Biochemist: How does the starting antibody Fv sit on its target, the phosphoribosylformylglycinamidine synthase subunit PurS from Companilactobacillus?

Target: MKLVKVYVTLKDSVLDAQGEAIKSAINTMGYNQLTGVHMGKYFELNFSEDYENLEHDVDAICDELLANPNIETYHYEITEEA

Starting design: VH: EVQLVESGGGLVQPGGSLRLSCAASGFTDGPQPMSWVRQAPGKGPEWVANIGRYGIKTHYVDSVKGRFTISRDNAKNSLYLQMNSLRAEDTAVYYCARFDYDTGTLDYWGQGTLVTVSS VL: DIQMTQSPSSLSASVGDRVTVTCRASEFILNVLNWYQQKPGKAPKVLIYAADKLQSGVPSRFSGSGSGTDFTLTISSLQPEDFATYYCQQTFSQRLTFGQGTKLEIK

The predicted pose of the binder on its target:
């Protein structure tokens, strides 16, 4: 089994309105040294052990389905069993 | 240096078809998302369609959906727009443009190719 | 689709003037709003991205502001070469849309 962990977040240049709202709520609870909140999406993709072209196809799936590349960035970690 | 060159425009009757091409060169980070943008005489630009860097995901403005098909051939560094069932309101200069991930803009445009749909 | 409405449609100003043009989105688009300049016979050129960030090579007299639905492009001191039409564009959605433009004429 090949496991790919995918992390999708907003680009640094894009205003994270939801993260700012959550930051404000946490500050209101008394946690005033929290200076930022960034929200994202997490995916786990499971592939058969003999999957070929994994890196190409994972990047295509991230770029064209899992993320909106206009406003989001992604990175992924491919884990393989020896 | 990034260069985009459109071709395939011309005069066509309503109901006709045309295929536009865009030859891309100078991309240093491999294929990038691409768009077709049109501009009717005296009007502003109108985004028509786009396609992801791998050629899988596409989007279209509603007025062309079902009539136009965007595609790409990354081995040839080429972008295409198949235009079917053409209407007079499709008359415009058609640009291909590159989407820049860093800025979220259409940062390079071709010179445009004129499509005229007239009886 | 997200409609982008610019105001004014046109304006005249003198070299050295400070001018402001506005763009309103029909939906909340965060700060994902670009400004383009277009001169006759040329394709549009990027000025501002992410509402307030200056594209490389663009003079510092250009600036942008706003977020949500209301955005502003400002030219702090007009130059003769700033005669052009200006367009806003949202790229928040994968279905990109432009404003109808603001034509700037220099007296």
């Amino acid at each position: 089994m090949k496991l790919v962990k995918v992390y999708v977040t907003l680009k640094d240049s894009v205003l994270d309105a939801q993260g700012e709202a959550i930051k404000s709520a946490i500050n209101t609870m008394g946690y005033n040294q929290l200076t930022g909140v960034h929200m994202g999406k997490y995916f786990e993709l499971n592939f058969s052990e003999d999957y070929e072209n994994l890196e190409h196809d994972v990047d295509a799936i991230c770029d064209e389905l899992l993320a909106n590349p206009n406003i989001e960035t992604y990175h992924y970690e491919i884990t393989e069993e020896a | 240096e990034v260069q985009l060159v459109e071709s395939g425009g011309g005069l066509v009757q309503p109901g006709g078809s045309l295929r536009l091409s865009c030859a891309a060169s100078g991309f240093t980070d491999g294929p990038q998302p691409m768009s077709w943008v049109r501009q009717a005489p005296g009007k502003g630009p109108e985004w028509v369609a786009n396609i992801g860097r791998y050629g899988i995901k596409t989007h279209y403005v509603d007025s062309v959906k079902g009539r136009f098909t965007i595609s790409r051939d990354n081995a040839k560094n080429s972008l295409y727009l198949q235009m079917n069932s053409l209407r007079a309101e499709d008359t415009a200069v058609y640009y291909c443009a590159r989407f820049d991930y860093d800025t979220g803009t259409l940062d390079y445009w071709g010179q445009g190719t004129l499509v005229t749909v007239s009886s | 689709d997200i409609q982008m409405t610019q105001s004014p449609s046109s304006l005249s100003a003198s070299v050295g003037d400070r001018v402001t043009v506005t763009c309103r989105a029909s939906e909340f688009i965060l700060n994902v709003l670009n400004w383009y300049q277009q001169k006759p016979g040329k394709a549009p050129k990027v000025l501002i991205y992410a509402a307030d960030k200056l594209q490389s090579g663009v003079p510092s007299r250009f600036s942008g502001s706003g977020s949500g639905t209301d955005f502003t492009l400002t030219i702090s001191s007009l130059q003769p070469e700033d005669f052009a039409t200006y367009y806003c564009q949202q790229t928040f959605s994968q279905r990109l849309t432009f404003g109808q433009g603001t034509k700037l004429e220099i007296k």

Structural biologist: Heavy-chain CDR-H2 lies against an acidic target helix bearing Asp59, Asp63 and Glu64. Heavy-chain CDR-H3 and the light chain meet the target's loops, around Lys11 to Leu15 and Asn68 to Ile71. Numbering is sequential along each chain. All structures and outcomes here come from computation rather than measurement.

Biochemist: What does heavy-chain R53Y+D102H do as a first step?

Structural biologist: It ranks worse than the start. Heavy-chain Arg53 gives up its salt bridge to target Asp63, and neighbouring Tyr54 loses its hydrogen bond to target Asp59. Heavy-chain position 102 only grazes the target either way, so the lost charge pairing is a plausible cause, though not an isolated one.

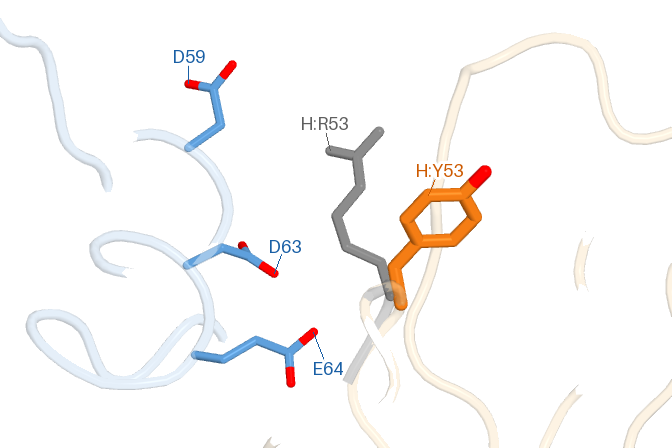
Heavy-chain R53Y, with the old side chain gray, the new one orange, and target Asp59, Asp63 and Glu64 blue. The close-ups each come from a single predicted structure, whose polar contacts are dashed; only those that persist from model to model count as bonds in the text.

Biochemist: And heavy-chain G55R + light-chain F92D?

Structural biologist: That also ranks worse. Both positions keep their backbone hydrogen bonds, but light-chain Asp92 lacks the phenylalanine's contact with target Ile71. A carboxylate probably suits that hydrophobic neighbour poorly, although either mutation could be responsible.

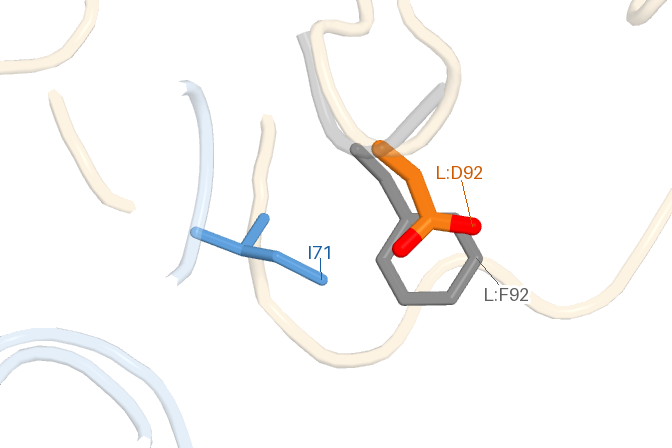
Light-chain F92D beside target Ile71.

Biochemist: What about heavy-chain Y54V alone?

Structural biologist: Valine ranks worse. Heavy-chain Tyr54 stretches across target His56, Asp59, Ala60, Asp63 and Glu64, and hydrogen-bonds to Asp59. The variant cannot be placed reliably, but a short side chain without a hydroxyl presumably does neither job well.

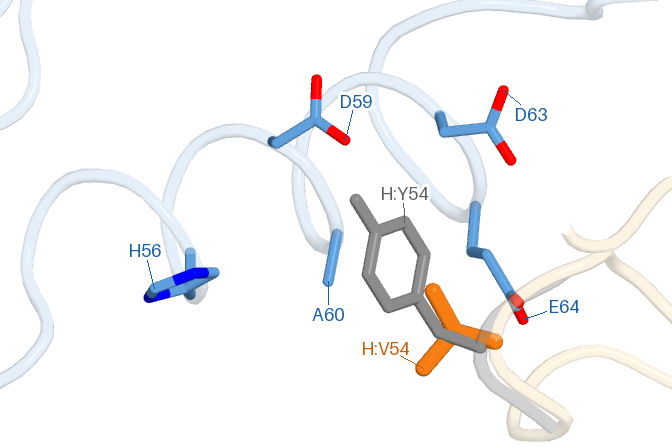
Heavy-chain Y54V with target His56, Asp59, Ala60, Asp63 and Glu64.

Biochemist: How does heavy-chain F99Q fare?

Structural biologist: It ranks better and becomes the incumbent, the design on which further mutations are made. Heavy-chain Phe99 in CDR-H3 simply rests against target Asn70, whereas glutamine hydrogen-bonds to it. An amide can both donate and accept hydrogen bonds, which likely makes it a more suitable partner for asparagine.

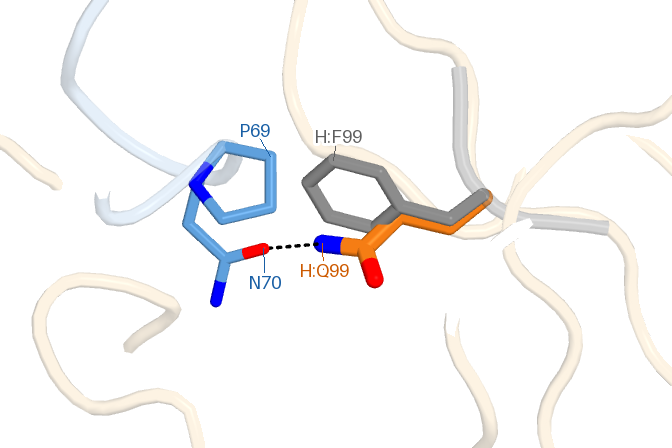
Heavy-chain F99Q near target Pro69 and Asn70.

Biochemist: With that carried forward, what comes of heavy-chain G52K+R53N?

Structural biologist: The pair ranks far worse. In the incumbent, heavy-chain Arg53 forms salt bridges with target Asp59 and Asp63 and a hydrogen bond with target Tyr74, while heavy-chain Gly52 skims target Glu64. No dependable pose emerges for the variant. Asparagine lacks arginine's charge and reach, and the adjacent lysine apparently cannot stand in.

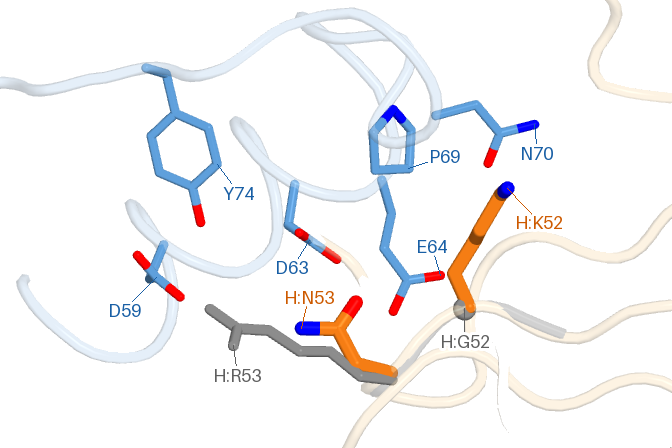
Heavy-chain G52K+R53N laid onto the earlier design's pose, with target Asp59, Asp63, Glu64, Pro69, Asn70 and Tyr74.

Biochemist: What happens with light-chain V32D+S93A?

Structural biologist: This step ranks far worse, and its geometry is uncertain. Light-chain Val32 in CDR-L1 normally nestles against target Val14 and Ile71, where burying a charge would probably be costly. Light-chain Ser93 bonds to target Asn70 through its backbone, which alanine could also do, but the effects are not separated.

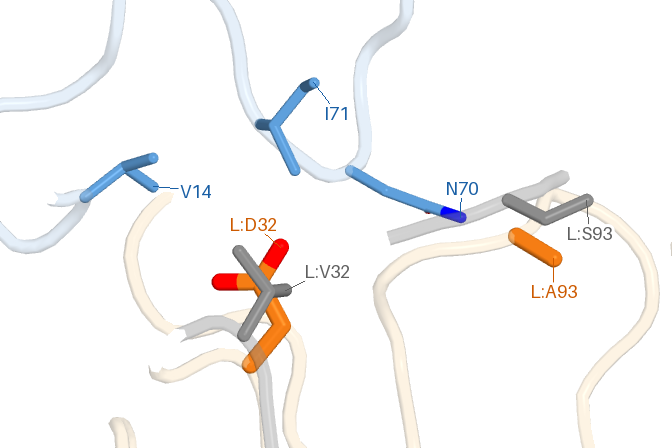
Light-chain V32D+S93A with target Val14, Asn70 and Ile71.

Biochemist: And heavy-chain Y54W + light-chain N31I?

Structural biologist: It too ranks far worse, without a trustworthy pose. In the incumbent, light-chain Asn31 hydrogen-bonds to the backbone of target Ser13 and Leu15, which an isoleucine side chain cannot do. Tryptophan keeps heavy-chain position 54 aromatic but is bulkier and has no hydroxyl to offer target Asp59. Either change may matter.

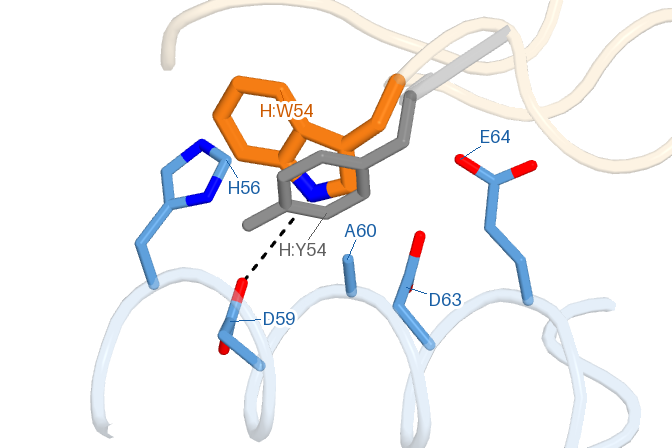
Heavy-chain Y54W beside target His56, Asp59, Ala60, Asp63 and Glu64.

Biochemist: Where does heavy-chain G52F land?

Structural biologist: It ranks worse than the incumbent. The new ring reaches target Pro69, but the bonding around target Glu64 shifts: heavy-chain Ile56 loses its backbone hydrogen bond, while heavy-chain Lys57 gains a bond to the glutamate's backbone. Glycine may allow a loop shape that a large side chain disturbs.

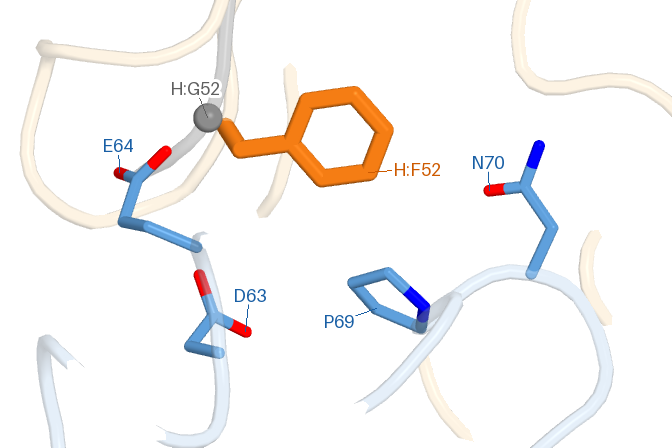
Heavy-chain G52F among target Asp63, Glu64, Pro69 and Asn70.

Biochemist: What about heavy-chain P33I+G104S?

Structural biologist: This combination ranks better and is the new incumbent. Neither original residue contacts the target consistently. Now heavy-chain Ile33 in CDR-H1 leans on target Pro69, and heavy-chain Ser104 in CDR-H3 sits against target Asn70 and hydrogen-bonds to its backbone. Those additions seem to outweigh the packing that heavy-chain Arg53 and Tyr54 lose at target Asp63, though the credit belongs to the pair.

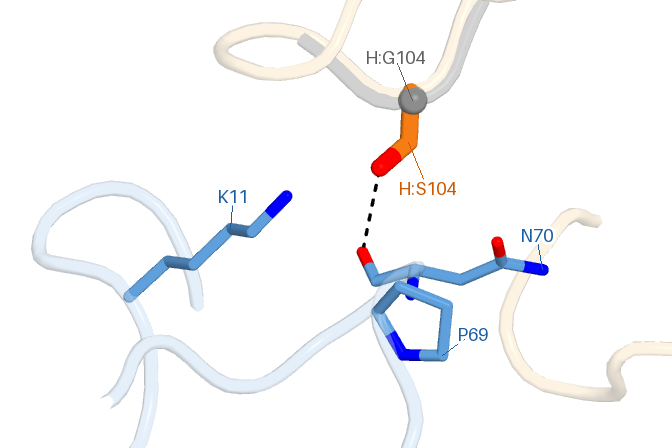
Heavy-chain G104S with target Lys11, Pro69 and Asn70.

Biochemist: Building on that, how does heavy-chain I56T+S104I do?

Structural biologist: It ranks far worse. Heavy-chain Ile104 touches target Lys11 and Asn70 but forfeits serine's hydrogen bond. Heavy-chain Thr56 trades packing against target Glu64 for a hydrogen bond, while heavy-chain Lys57 loses its backbone bond there. The new contacts apparently fail to repay the lost ones.

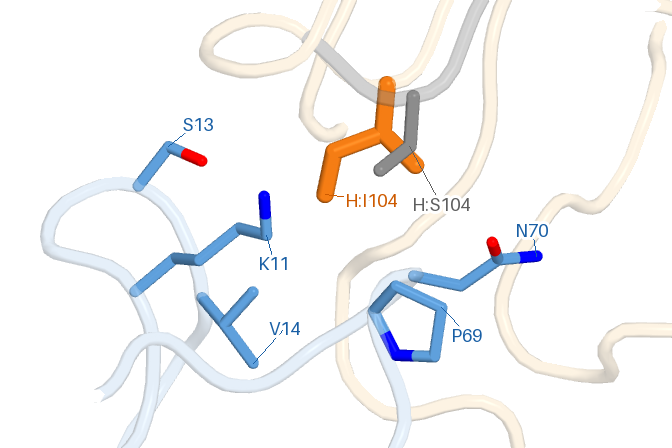
Heavy-chain S104I near target Lys11, Ser13, Val14, Pro69 and Asn70.

Biochemist: And the single mutation heavy-chain Y54M?

Structural biologist: Methionine ranks worse. Its packing shrinks to target Ala60, and the hydrogen bond to target Asp59 disappears. Heavy-chain Arg53 also lets go of target Asp59 and Tyr74, suggesting that heavy-chain Tyr54 both covers the helix and helps position its neighbour.

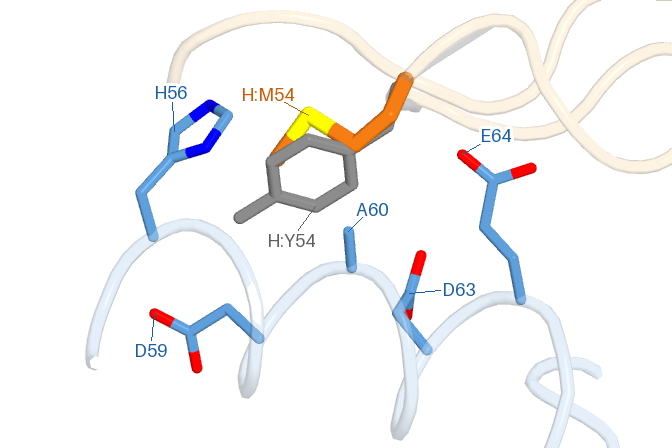
Heavy-chain Y54M with target His56, Asp59, Ala60, Asp63 and Glu64.

Biochemist: What does heavy-chain R53I give?

Structural biologist: A design that ranks worse. Isoleucine merely brushes the helix, losing the salt bridges to target Asp59 and Asp63 and the bond to target Tyr74. Heavy-chain Tyr54 loses its bond to target Asp59 too. This isolated change supports the idea that the acidic patch favors a long, positive side chain.

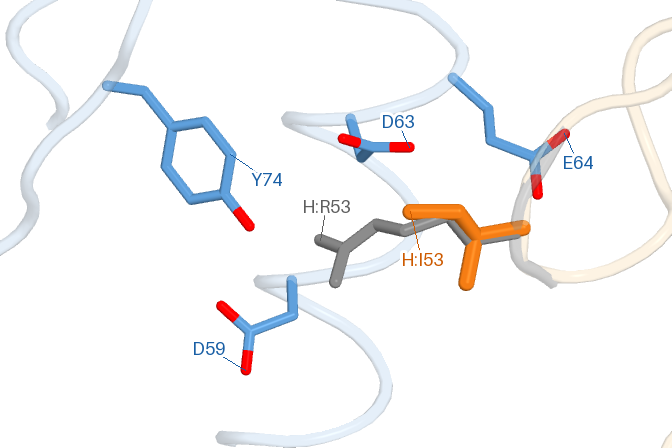
Heavy-chain R53I beside target Asp59, Asp63, Glu64 and Tyr74.

Biochemist: How about heavy-chain I56G + light-chain Q94R?

Structural biologist: Together they rank worse. Light-chain Arg94 stays against target Asn68 and adds a hydrogen bond to the backbone of target Ala67. However, heavy-chain position 56 stops packing against target Glu64, heavy-chain Lys57 loses its backbone bond there, and heavy-chain Arg53 loses its bridge to target Asp59. Glycine may loosen CDR-H2.

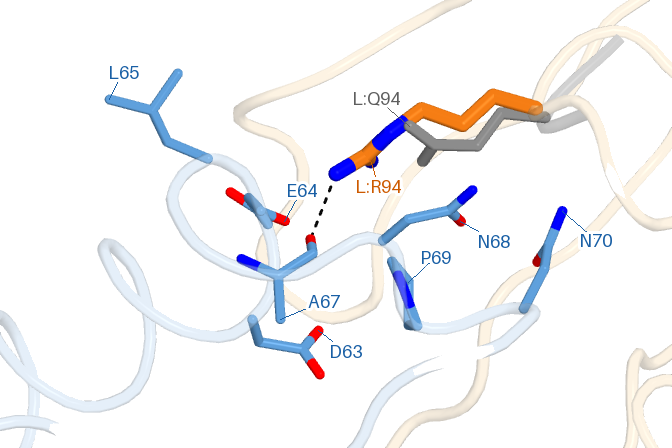
Light-chain Q94R with nearby target residues, including Ala67, Asn68, Pro69 and Asn70.

Biochemist: And heavy-chain D102N + light-chain Q94A?

Structural biologist: That step ranks worse. Heavy-chain position 102 remains on the fringe of target Lys11 and Ser13. Light-chain Ala94 loses glutamine's packing against target Asn68 and scarcely reaches target Asn70, making the shortened side chain the likelier cause.

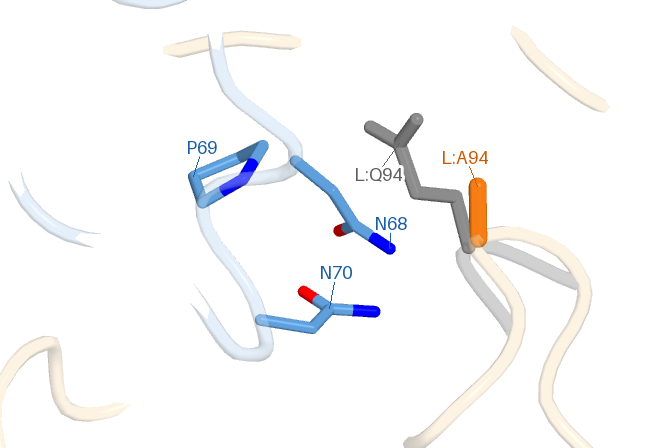
Light-chain Q94A near target Asn68, Pro69 and Asn70.

Biochemist: What is the result of heavy-chain I56W + light-chain F92L?

Structural biologist: It ranks about level, so the incumbent stays. Heavy-chain Trp56 keeps its contacts with target Glu64 and extends over target Ala60 and Ile61. Light-chain Leu92 preserves the packing against target Ile71 and the backbone bond to target Asn68. Both sites seem to tolerate another hydrophobic residue, unless opposing effects cancel.

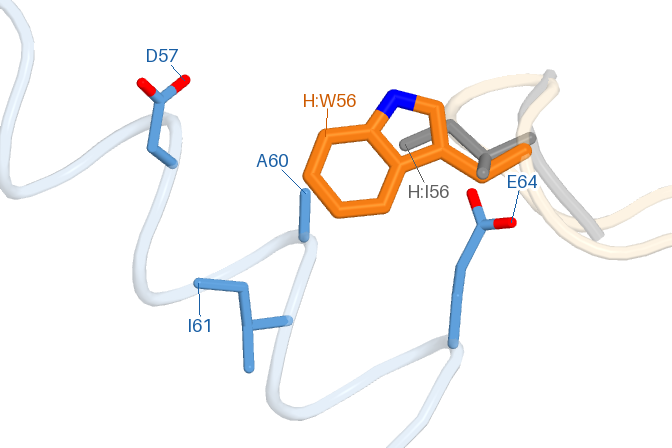
Heavy-chain I56W with target Asp57, Ala60, Ile61 and Glu64.

Biochemist: How does heavy-chain G52Y + light-chain Q94F compare?

Structural biologist: It ranks far worse. Heavy-chain Tyr52 presses against target Glu64 and Pro69, and light-chain Phe94 still meets target Asn68. Despite some gains elsewhere, heavy-chain Arg53 loses its bond to target Tyr74, heavy-chain Tyr101 its packing against target Lys11, and light-chain Phe92 its backbone bond to target Asn68. The added bulk may displace the surrounding loops.

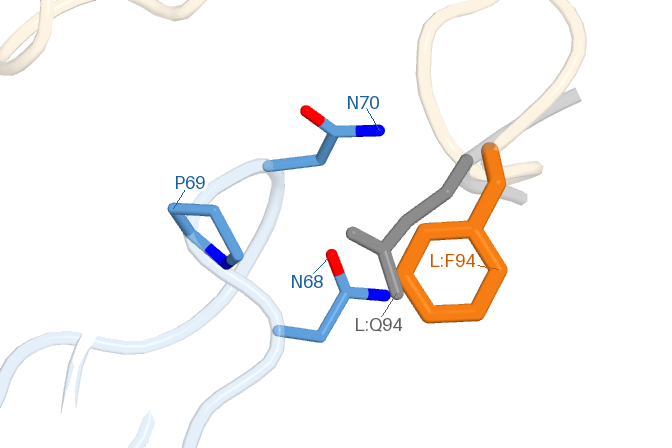
Light-chain Q94F beside target Asn68, Pro69 and Asn70.

Biochemist: Which design is best overall?

Structural biologist: The one carrying heavy-chain P33I+F99Q+G104S. It ranks far better than the start, and its interface is predicted with confidence.

Final design: VH: EVQLVESGGGLVQPGGSLRLSCAASGFTDGPQIMSWVRQAPGKGPEWVANIGRYGIKTHYVDSVKGRFTISRDNAKNSLYLQMNSLRAEDTAVYYCARQDYDTSTLDYWGQGTLVTVSS VL: DIQMTQSPSSLSASVGDRVTVTCRASEFILNVLNWYQQKPGKAPKVLIYAADKLQSGVPSRFSGSGSGTDFTLTISSLQPEDFATYYCQQTFSQRLTFGQGTKLEIK

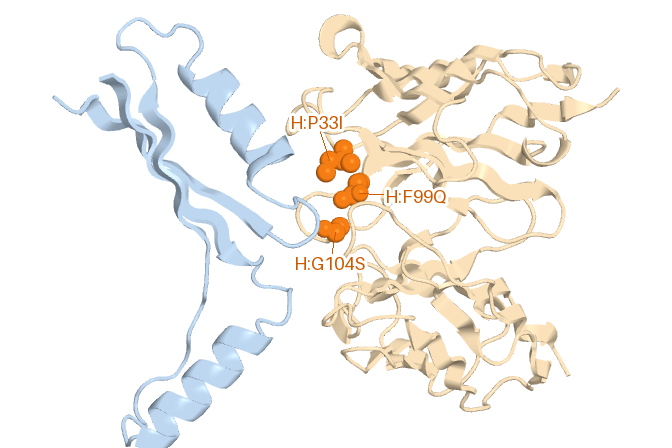
The whole final complex, with the target pale blue, the binder pale orange and the side chains that differ from the start as orange spheres.

Biochemist: So what does this target want from a binder?

Structural biologist: At the acidic helix, the predictions favor heavy-chain Arg53 for charge pairing and heavy-chain Tyr54 for broad packing and hydrogen bonding, with the CDR-H2 backbone holding target Glu64. At target Pro69 and Asn70, they favor an amide at heavy-chain position 99 and, taken together, hydrophobic Ile33 and small, polar Ser104 on the same chain.

Paired mutations point more tentatively to hydrophobic residues at heavy-chain position 56 and light-chain positions 32 and 92, and to keeping light-chain Asn31 and Gln94. The predictions disfavor bulk at heavy-chain Gly52, replacing heavy-chain Arg53 or Tyr54, and probably acidic side chains facing target Val14 and Ile71. Extra contacts appear most useful when they leave the existing salt bridges and hydrogen bonds in place.